Researcher: The target is a CopC domain-containing protein from Betaproteobacteria: MQVTLKYSMRAFAAAMLFAAAQLAQAHAHMTRAEPAVGAAVAAPKQVTLEFDDALEPAFSSVEVTDAAGKTVTSGKSRIDGHDKKRMSVDLETLTPGTYRVKWVAVAADGHRTERSYTFDVKH

The starting binder is this nanobody: QVQLVESGGGLVQAGGSLRLSCAASGFTVSGRIMAWYRQAPGKEREWVAAIFENGDSTKYADSVKGRFTISRDNAKNTVYLQMNSLKPEDTAVYYCYVLYGGRYWGQGTQVTVSA

This is the structural model for those sequences.
């Protein structure tokens, strides 16, 4: 019992260490979006994304399109000078409808992650 | 050990051309995001150009778009920056950069563009 439990605890600890190592090698993950994923909101003036790792400004971006695929972002996206985990882009004046946020994130691991999600602008 | 060695800098007249090379060792340039940055005297280091994993995707700073071309030769494990129509404003130390589980820089190569 004690020997079996001892090896099981060591195997469990090793699995936890491997899992942690794999998470440390994972691509940057978005942890927060404003507007939130799938939210219905009043017309926002910008989109802000937060990640779990500092982003590379030259290789990371966000763009917003309307339901017809027309770009509604105003200017280039930017990484915050204070919090390099935060990326934002200004928006044109939005009318009610569904909008798609497409983002590209690159952090120190050098892997590029591309994702998209939507939010709705209420009447 | 990740190592980047730039070469090809020098003195050139405005309107001229130079090609910078970045020889990589300790990793293969294929499949990596690599870039060129530059730093002029008294200025912060600024991004110039990037080449993405597939090599078909490249990106440029507005100040160099249409004049500079980044490329990769996987067989030579080398990244290039072809600089055409050079201007005095392009005078800087040029640095090669790679993301490979960390952020790695070369030692830089001086480019000086005379009027």
């Amino acid at each position: 019992m004690q020997v079996t439990l001892k090896y099981s605890m060591r195997a469990f600890a090793a699995a936890m260490l491997f899992a942690a190592a794999q998470l440390a090698q994972a691509h940057a993950h978005m942890t927060r979006a404003e507007p939130a994923v799938g939210a219905a909101v009043a017309a926002p003036k910008q989109v802000t994304l937060e990640f779990d790792d500092a982003l590379e400004p030259a290789f990371s971006s966000v763009e917003v399109t309307d339901a017809a695929g027309k770009t509604v972002t105003s200017g280039k996206s930017r990484i915050d000078g204070h919090d390099k985990k935060r990326m934002s882009v200004d928006l044109e004046t939005l009318t009610p409808g569904t909008y798609r946020v497409k983002w590209v994130a690159v952090a120190a691991d050098g892997h590029r992650t591309e994702r998209s999600y939507t939010f709705d602008v209420k009447h | 050990q990740v190592q980047l060695v730039e070469s090809g800098g020098g003195l050139v007249q405005a309107g001229g051309s130079l090609r910078l090379s970045c020889a990589a060792s300790g990793f293969t340039v294929s499949g990596r995001i690599m870039a060129w940055y530059r730093q002029a005297p008294g200025k912060e280091r600024e991004w110039v150009a990037a080449i993405f994993e597939n090599g078909d995707s490249t990106k440029y700073a507005d100040s160099v778009k249409g004049r500079f071309t980044i490329s990769r030769d996987n067989a030579k494990n080398t990244v290039y920056l072809q600089m055409n129509s050079l201007k005095p404003e392009d005078t800087a130390v040029y640095y090669c950069y790679v993301l490979y589980g960390g952020r790695y820089w070369g030692q830089g190569t001086q480019v000086t563009v005379s009027a």

How does it sit?

Modeller: All structures and binding effects here are computed, not measured. Numbering is sequential along each chain, without an antibody scheme.

The nanobody mainly grips loops. Its Ile33, Ala35, Ala50, Phe52, Tyr97 and Leu99 surround target Phe59. In CDR3, Tyr97 and Arg103 engage target Glu56, while Gly101 and Gly102 form backbone hydrogen bonds with target Ala108. In CDR2, Glu53 pairs with target Arg112.

Researcher: What does Ala50Ser do in the binder's CDR2?

Modeller: Predicted binding is reduced. Serine still rests against target Phe59, but binder Lys59 loses its hydrogen bond to the backbone of target Ala58. A hydroxyl may suit this nonpolar spot poorly.

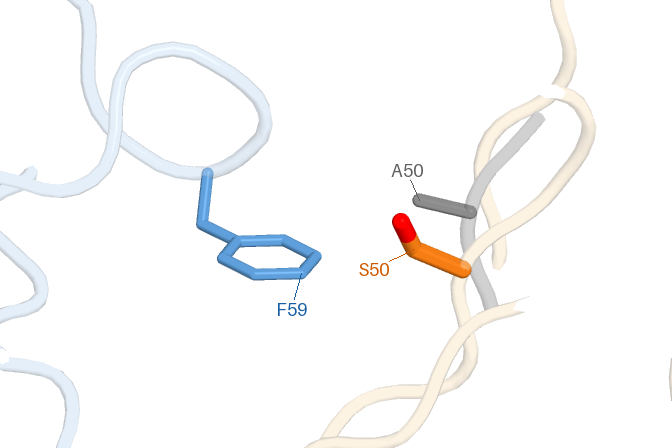
Ala50Ser beside target Phe59, with the old side chain gray, the new one orange and target residues blue. Throughout, dashed lines are the polar contacts of just the one model drawn; some don't hold up in repeat predictions, and the text doesn't count them.

Researcher: And Tyr100Ile, in CDR3?

Modeller: Computed binding is essentially unchanged, so the starting design remains the incumbent. Either side chain only grazes target Ala108, which suggests the ring contributes little.

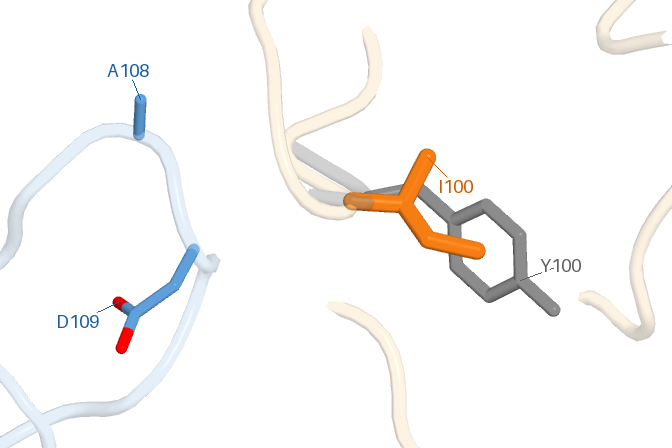
Tyr100Ile with target Ala108 and Asp109.

Researcher: What about Phe52Leu/Gly101Glu?

Modeller: The pair is about neutral in silico and is not kept. Leucine holds on to target Phe59 but gives up Arg112. Glu101 loses glycine's backbone bond to target Ala108, merely brushing that residue and Asp109. The contacts don't explain why these losses are tolerated.

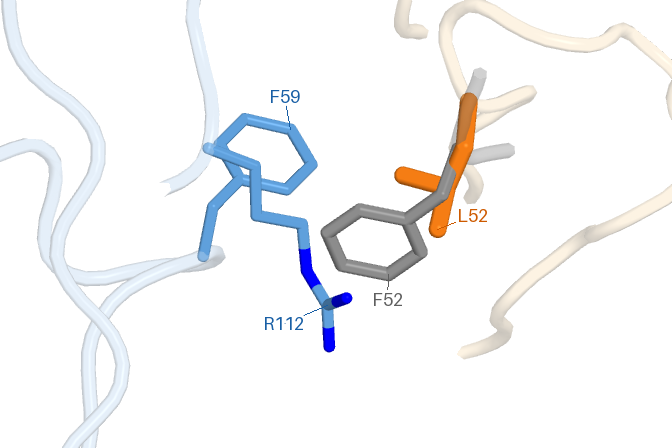
Phe52Leu with target Phe59 and Arg112.

Researcher: How does Arg103Lys fare?

Modeller: Computed binding goes down sharply. Arginine forms a salt bridge with target Glu56, hydrogen-bonds to the backbone of Ala54 and lies against Ala108. The lysine variant cannot be placed reliably. Charge alone seems insufficient, perhaps because lysine lacks arginine's broad, flat array of hydrogen-bond donors.

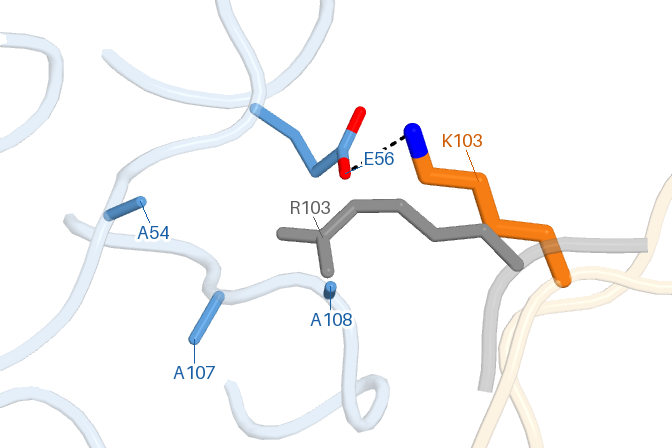
Arg103Lys with target Ala54, Glu56 and Ala108.

Researcher: And Leu99Ile?

Modeller: It underperforms in silico. Leucine fits among target Glu56, Phe59, Ala108 and Gly110, whereas isoleucine leaves the binding geometry uncertain. Branching nearer the backbone may spoil that fit.

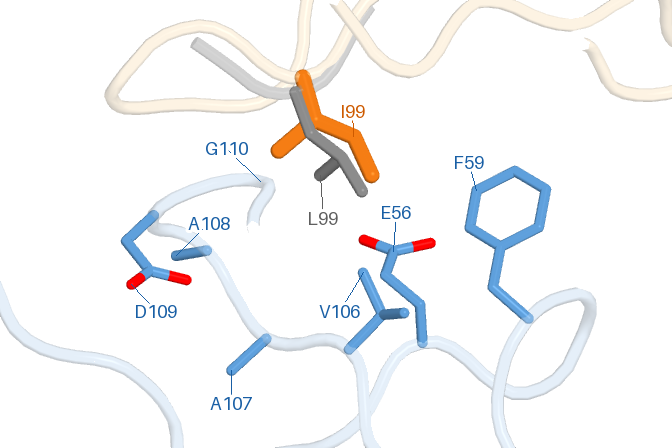
Leu99Ile among target Glu56, Phe59, Ala108 and Gly110.

Researcher: What happens with Phe52Asp/Leu99Ile?

Modeller: This is computed to be unfavorable. Asp52 keeps contact with target Phe59 and forms a salt bridge to Arg112. Ile99 gains target Asp109 but loses Phe59, and binder Lys59 trades its bond to target Ala58 for contact with Phe59. The new ion pair apparently cannot offset the other changes.

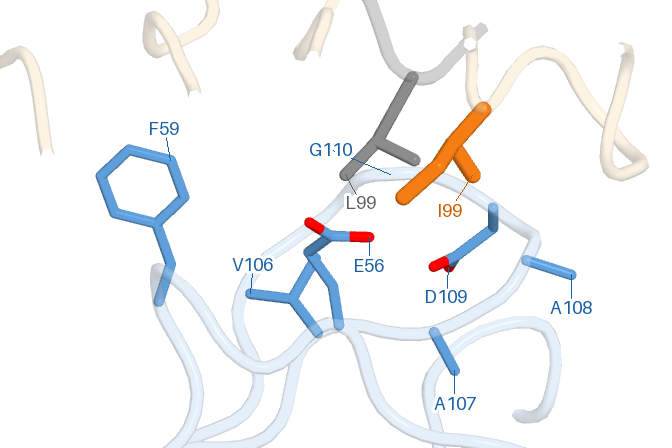
Leu99Ile with target Glu56, Phe59 and Val106 through Gly110.

Researcher: And Phe52Met/Leu99Tyr at the same positions?

Modeller: Predicted binding is greatly reduced, and no dependable pose emerges. Both original residues touch target Phe59. Tyrosine may be too large for leucine's space, though methionine could share the blame.

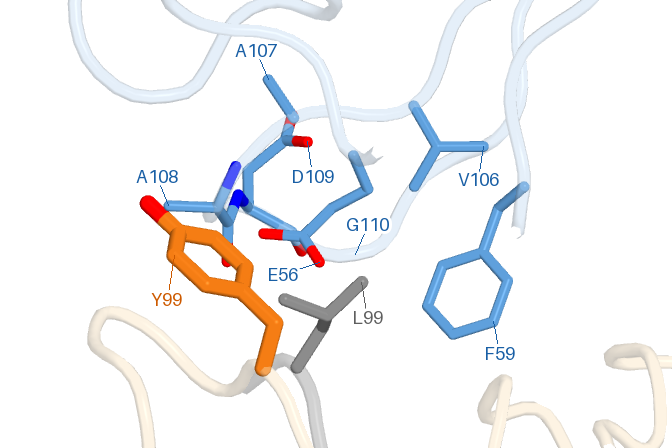
Leu99Tyr laid onto the earlier design's pose, with target Glu56, Phe59 and Ala108.

Researcher: What does Phe52Lys/Gly101Gln give?

Modeller: A large expected loss of affinity. With no trustworthy structure, I can only infer the cause: lysine replaces a ring lying against target Phe59 and Arg112 with a charge that could repel the arginine. Glutamine may also disturb glycine's backbone bond to target Ala108.

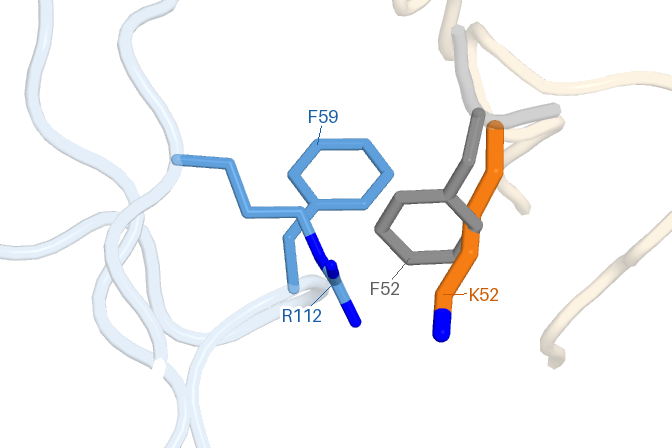
Phe52Lys with target Phe59 and Arg112.

Researcher: How about Glu53Arg/Arg103Lys?

Modeller: It underperforms badly in silico, and its placement is unresolved. Arg53 puts a positive charge where glutamate pairs with target Arg112. However, Arg103Lys is very costly alone, so this round cannot establish what the charge reversal does.

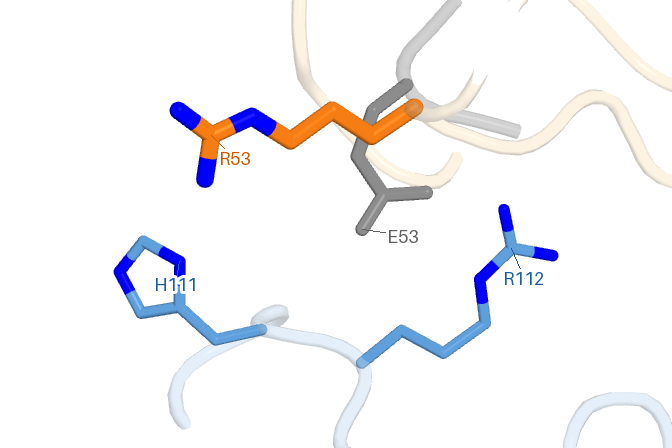
Glu53Arg laid onto the earlier design's pose, with target His111 and Arg112.

Researcher: And Asn54Asp/Ser57Asp, in CDR2?

Modeller: Predicted binding is improved, making this the incumbent. Ser57 only skims target Arg112, while Asp57 forms a salt bridge with it. Binder position 54 has no consistent contact before or after. The added ion pair is a plausible cause, although neither mutation is tested alone.

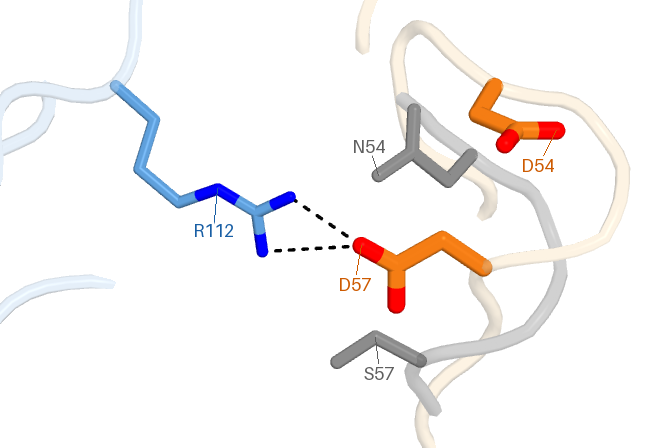
Asn54Asp and Ser57Asp with target Arg112.

Researcher: On that background, what does Ala50Pro do?

Modeller: Computed binding goes down. Proline touches target Ala58 as well as Phe59, but the nanobody shifts. Despite some new packing, binder Asp57 loses its salt bridge to target Arg112, and Gly101 its bond to target Ala108. Proline's constrained backbone may pull these partners out of alignment.

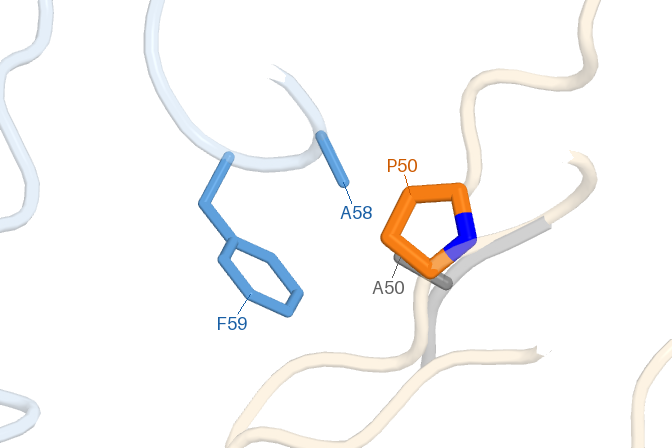
Ala50Pro with target Ala58 and Phe59, the old binder laid onto the new pose.

Researcher: What about Phe52Trp/Lys59Phe?

Modeller: The pair is computed to be strongly unfavorable, with no convincing docked arrangement. Tryptophan may crowd target Phe59 and Arg112, where phenylalanine fits. Replacing binder Lys59 also removes the amine available to bond with the backbone of target Ala58.

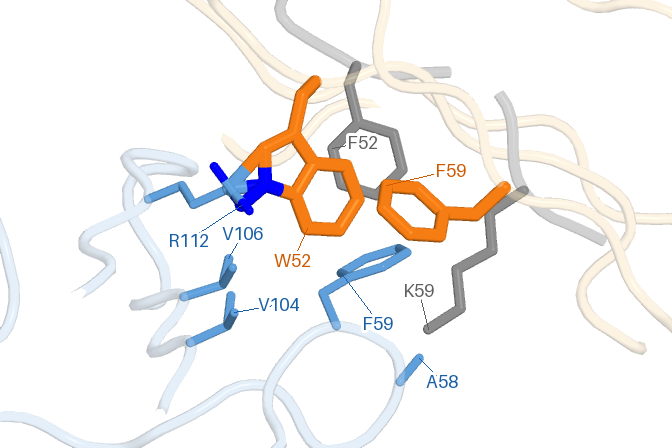
Phe52Trp/Lys59Phe with target Ala58, Phe59, Val106 and Arg112.

Researcher: And Ile33Tyr/Arg103Tyr?

Modeller: Predicted binding falls steeply, and the new contacts cannot be assigned. Tyr103 cannot reproduce arginine's salt bridge to target Glu56. In CDR1, Tyr33 might overfill isoleucine's place against target Phe59 and Val106.

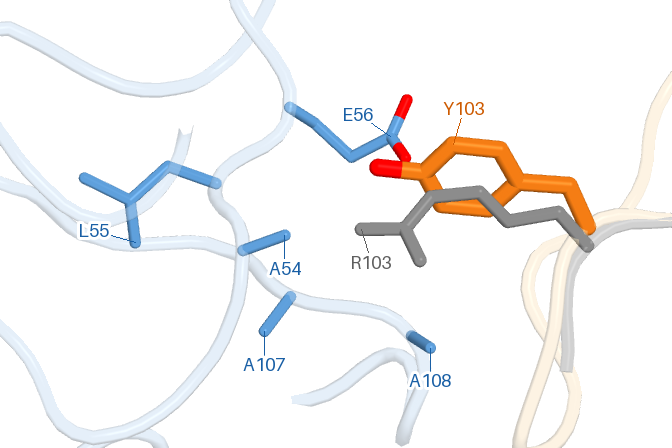
Arg103Tyr laid onto the earlier design's pose, with target Ala54, Glu56 and Ala108.

Researcher: How does Phe52Gln/Gly102Trp compare?

Modeller: It is expected to reduce affinity greatly, and the complex is poorly defined. Glutamine removes the aromatic face presented to target Phe59 and Arg112. Tryptophan may obstruct the close backbone approach that lets Gly102 bond to target Ala108. Their effects cannot be separated.

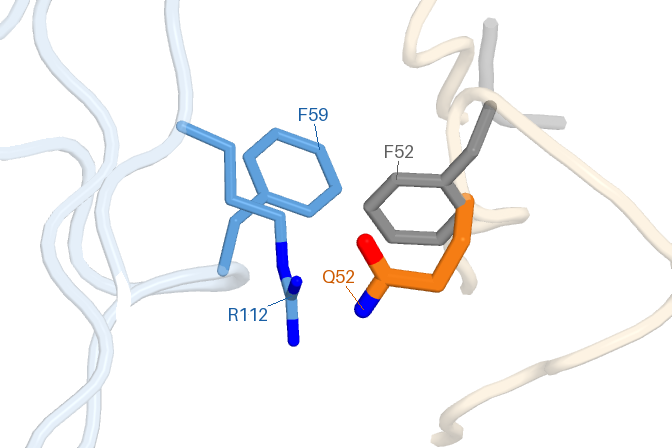
Phe52Gln with target Phe59 and Arg112.

Researcher: What of Glu53Asp/Arg103Ile?

Modeller: Computed binding drops far below the incumbent's, leaving no reliable pose. Aspartate keeps the charge that pairs with target Arg112 but has less reach. Isoleucine offers none of arginine's polar links to target Ala54 and Glu56, a likely problem given the earlier rounds.

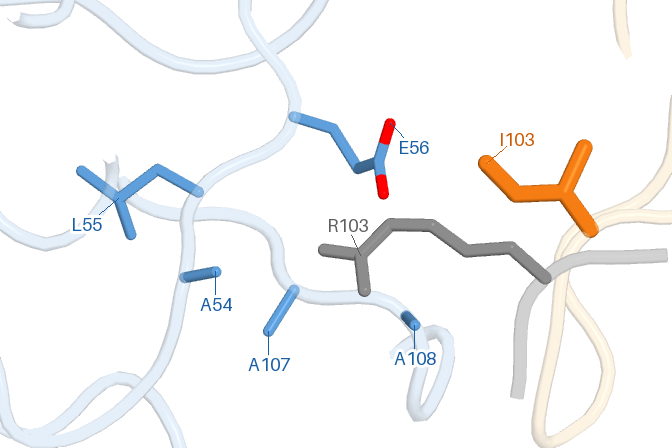
Arg103Ile with target Ala54, Glu56 and Ala108.

Researcher: And Ile33Ala?

Modeller: It outperforms the incumbent in silico and is carried forward. Alanine stays against target Phe59 and exchanges Val106 for Gly110. Binder Trp47 gains target Pro57 while losing Phe59, and binder Ala50 gains target Ala58. Binder Glu53 swaps its salt bridge with target Arg112 for a hydrogen bond to His111, and binder Gly102 loses its backbone bond to target Ala108. The smaller side chain may let the surfaces settle together more comfortably.

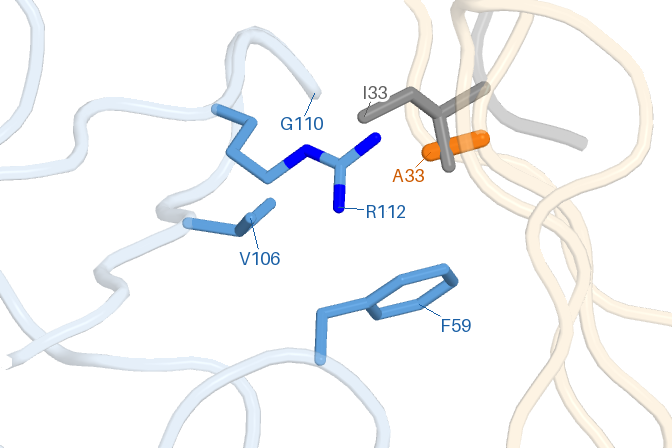
Ile33Ala with target Phe59, Val106, Gly110 and Arg112.

Researcher: What does Arg32Lys/Tyr100Ile do?

Modeller: It is expected to enhance affinity, and both mutations are kept. Neither residue at binder position 32 makes a lasting target contact, and position 100 still only brushes target Ala108, so the contacts leave the gain unexplained. Tyr100Ile alone is neutral on the starting design, but that different background prevents crediting Lys32.

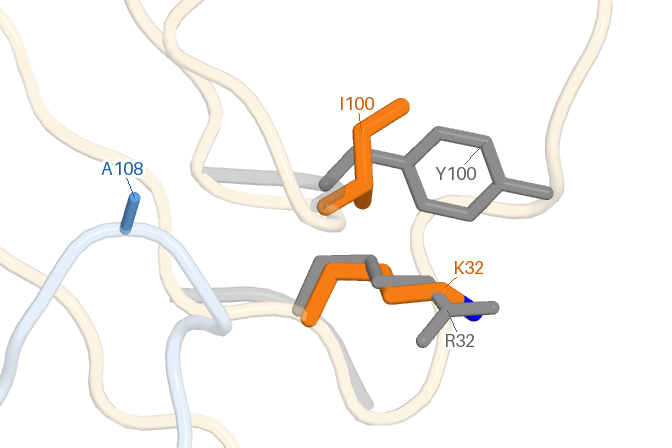
Arg32Lys/Tyr100Ile with target Ala108.

Researcher: Which design comes out best overall?

Modeller: The one carrying Arg32Lys/Ile33Ala/Asn54Asp/Ser57Asp/Tyr100Ile: QVQLVESGGGLVQAGGSLRLSCAASGFTVSGKAMAWYRQAPGKEREWVAAIFEDGDDTKYADSVKGRFTISRDNAKNTVYLQMNSLKPEDTAVYYCYVLIGGRYWGQGTQVTVSA

Its predicted binding is greatly improved over the start, and its interface is modelled with confidence. Binder Asp54 now joins Asp57 in forming salt bridges to target Arg112. Binder Lys59 bonds to the backbone of target Pro57 and Ser60. Framework Asp62 pairs with target Lys76, although binder Lys65 brings a like charge close by.

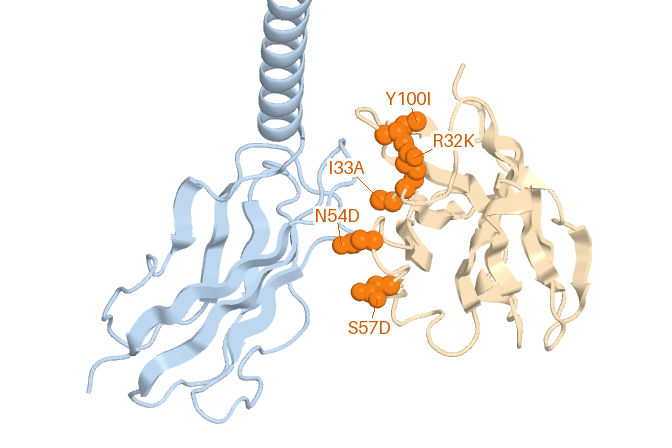
The final complex, with the target pale blue, the binder pale orange and side chains that differ from the start as orange spheres.

Researcher: So what does this target want from a binder?

Modeller: The predictions favor a closely fitted nonpolar pocket around target Phe59, with small alanines at binder positions 33, 35 and 50, leucine at 99 and phenylalanine at 52. Leucine also appears tolerable at 52, at least alongside Gly101Glu.

Around that pocket, they favor specific polar partners: binder Arg103 and Tyr97 for target Glu56, acidic side chains at 53, 54 and 57 for target His111 and Arg112, and a CDR3 backbone close to target Ala108.

They disfavor replacing binder Arg103, even with lysine, as well as serine or proline at 50 and isoleucine at 99. Bulky aromatics at 33, 99 or 102 and positive charges facing target Arg112 also look best avoided, though that evidence comes only from paired mutations.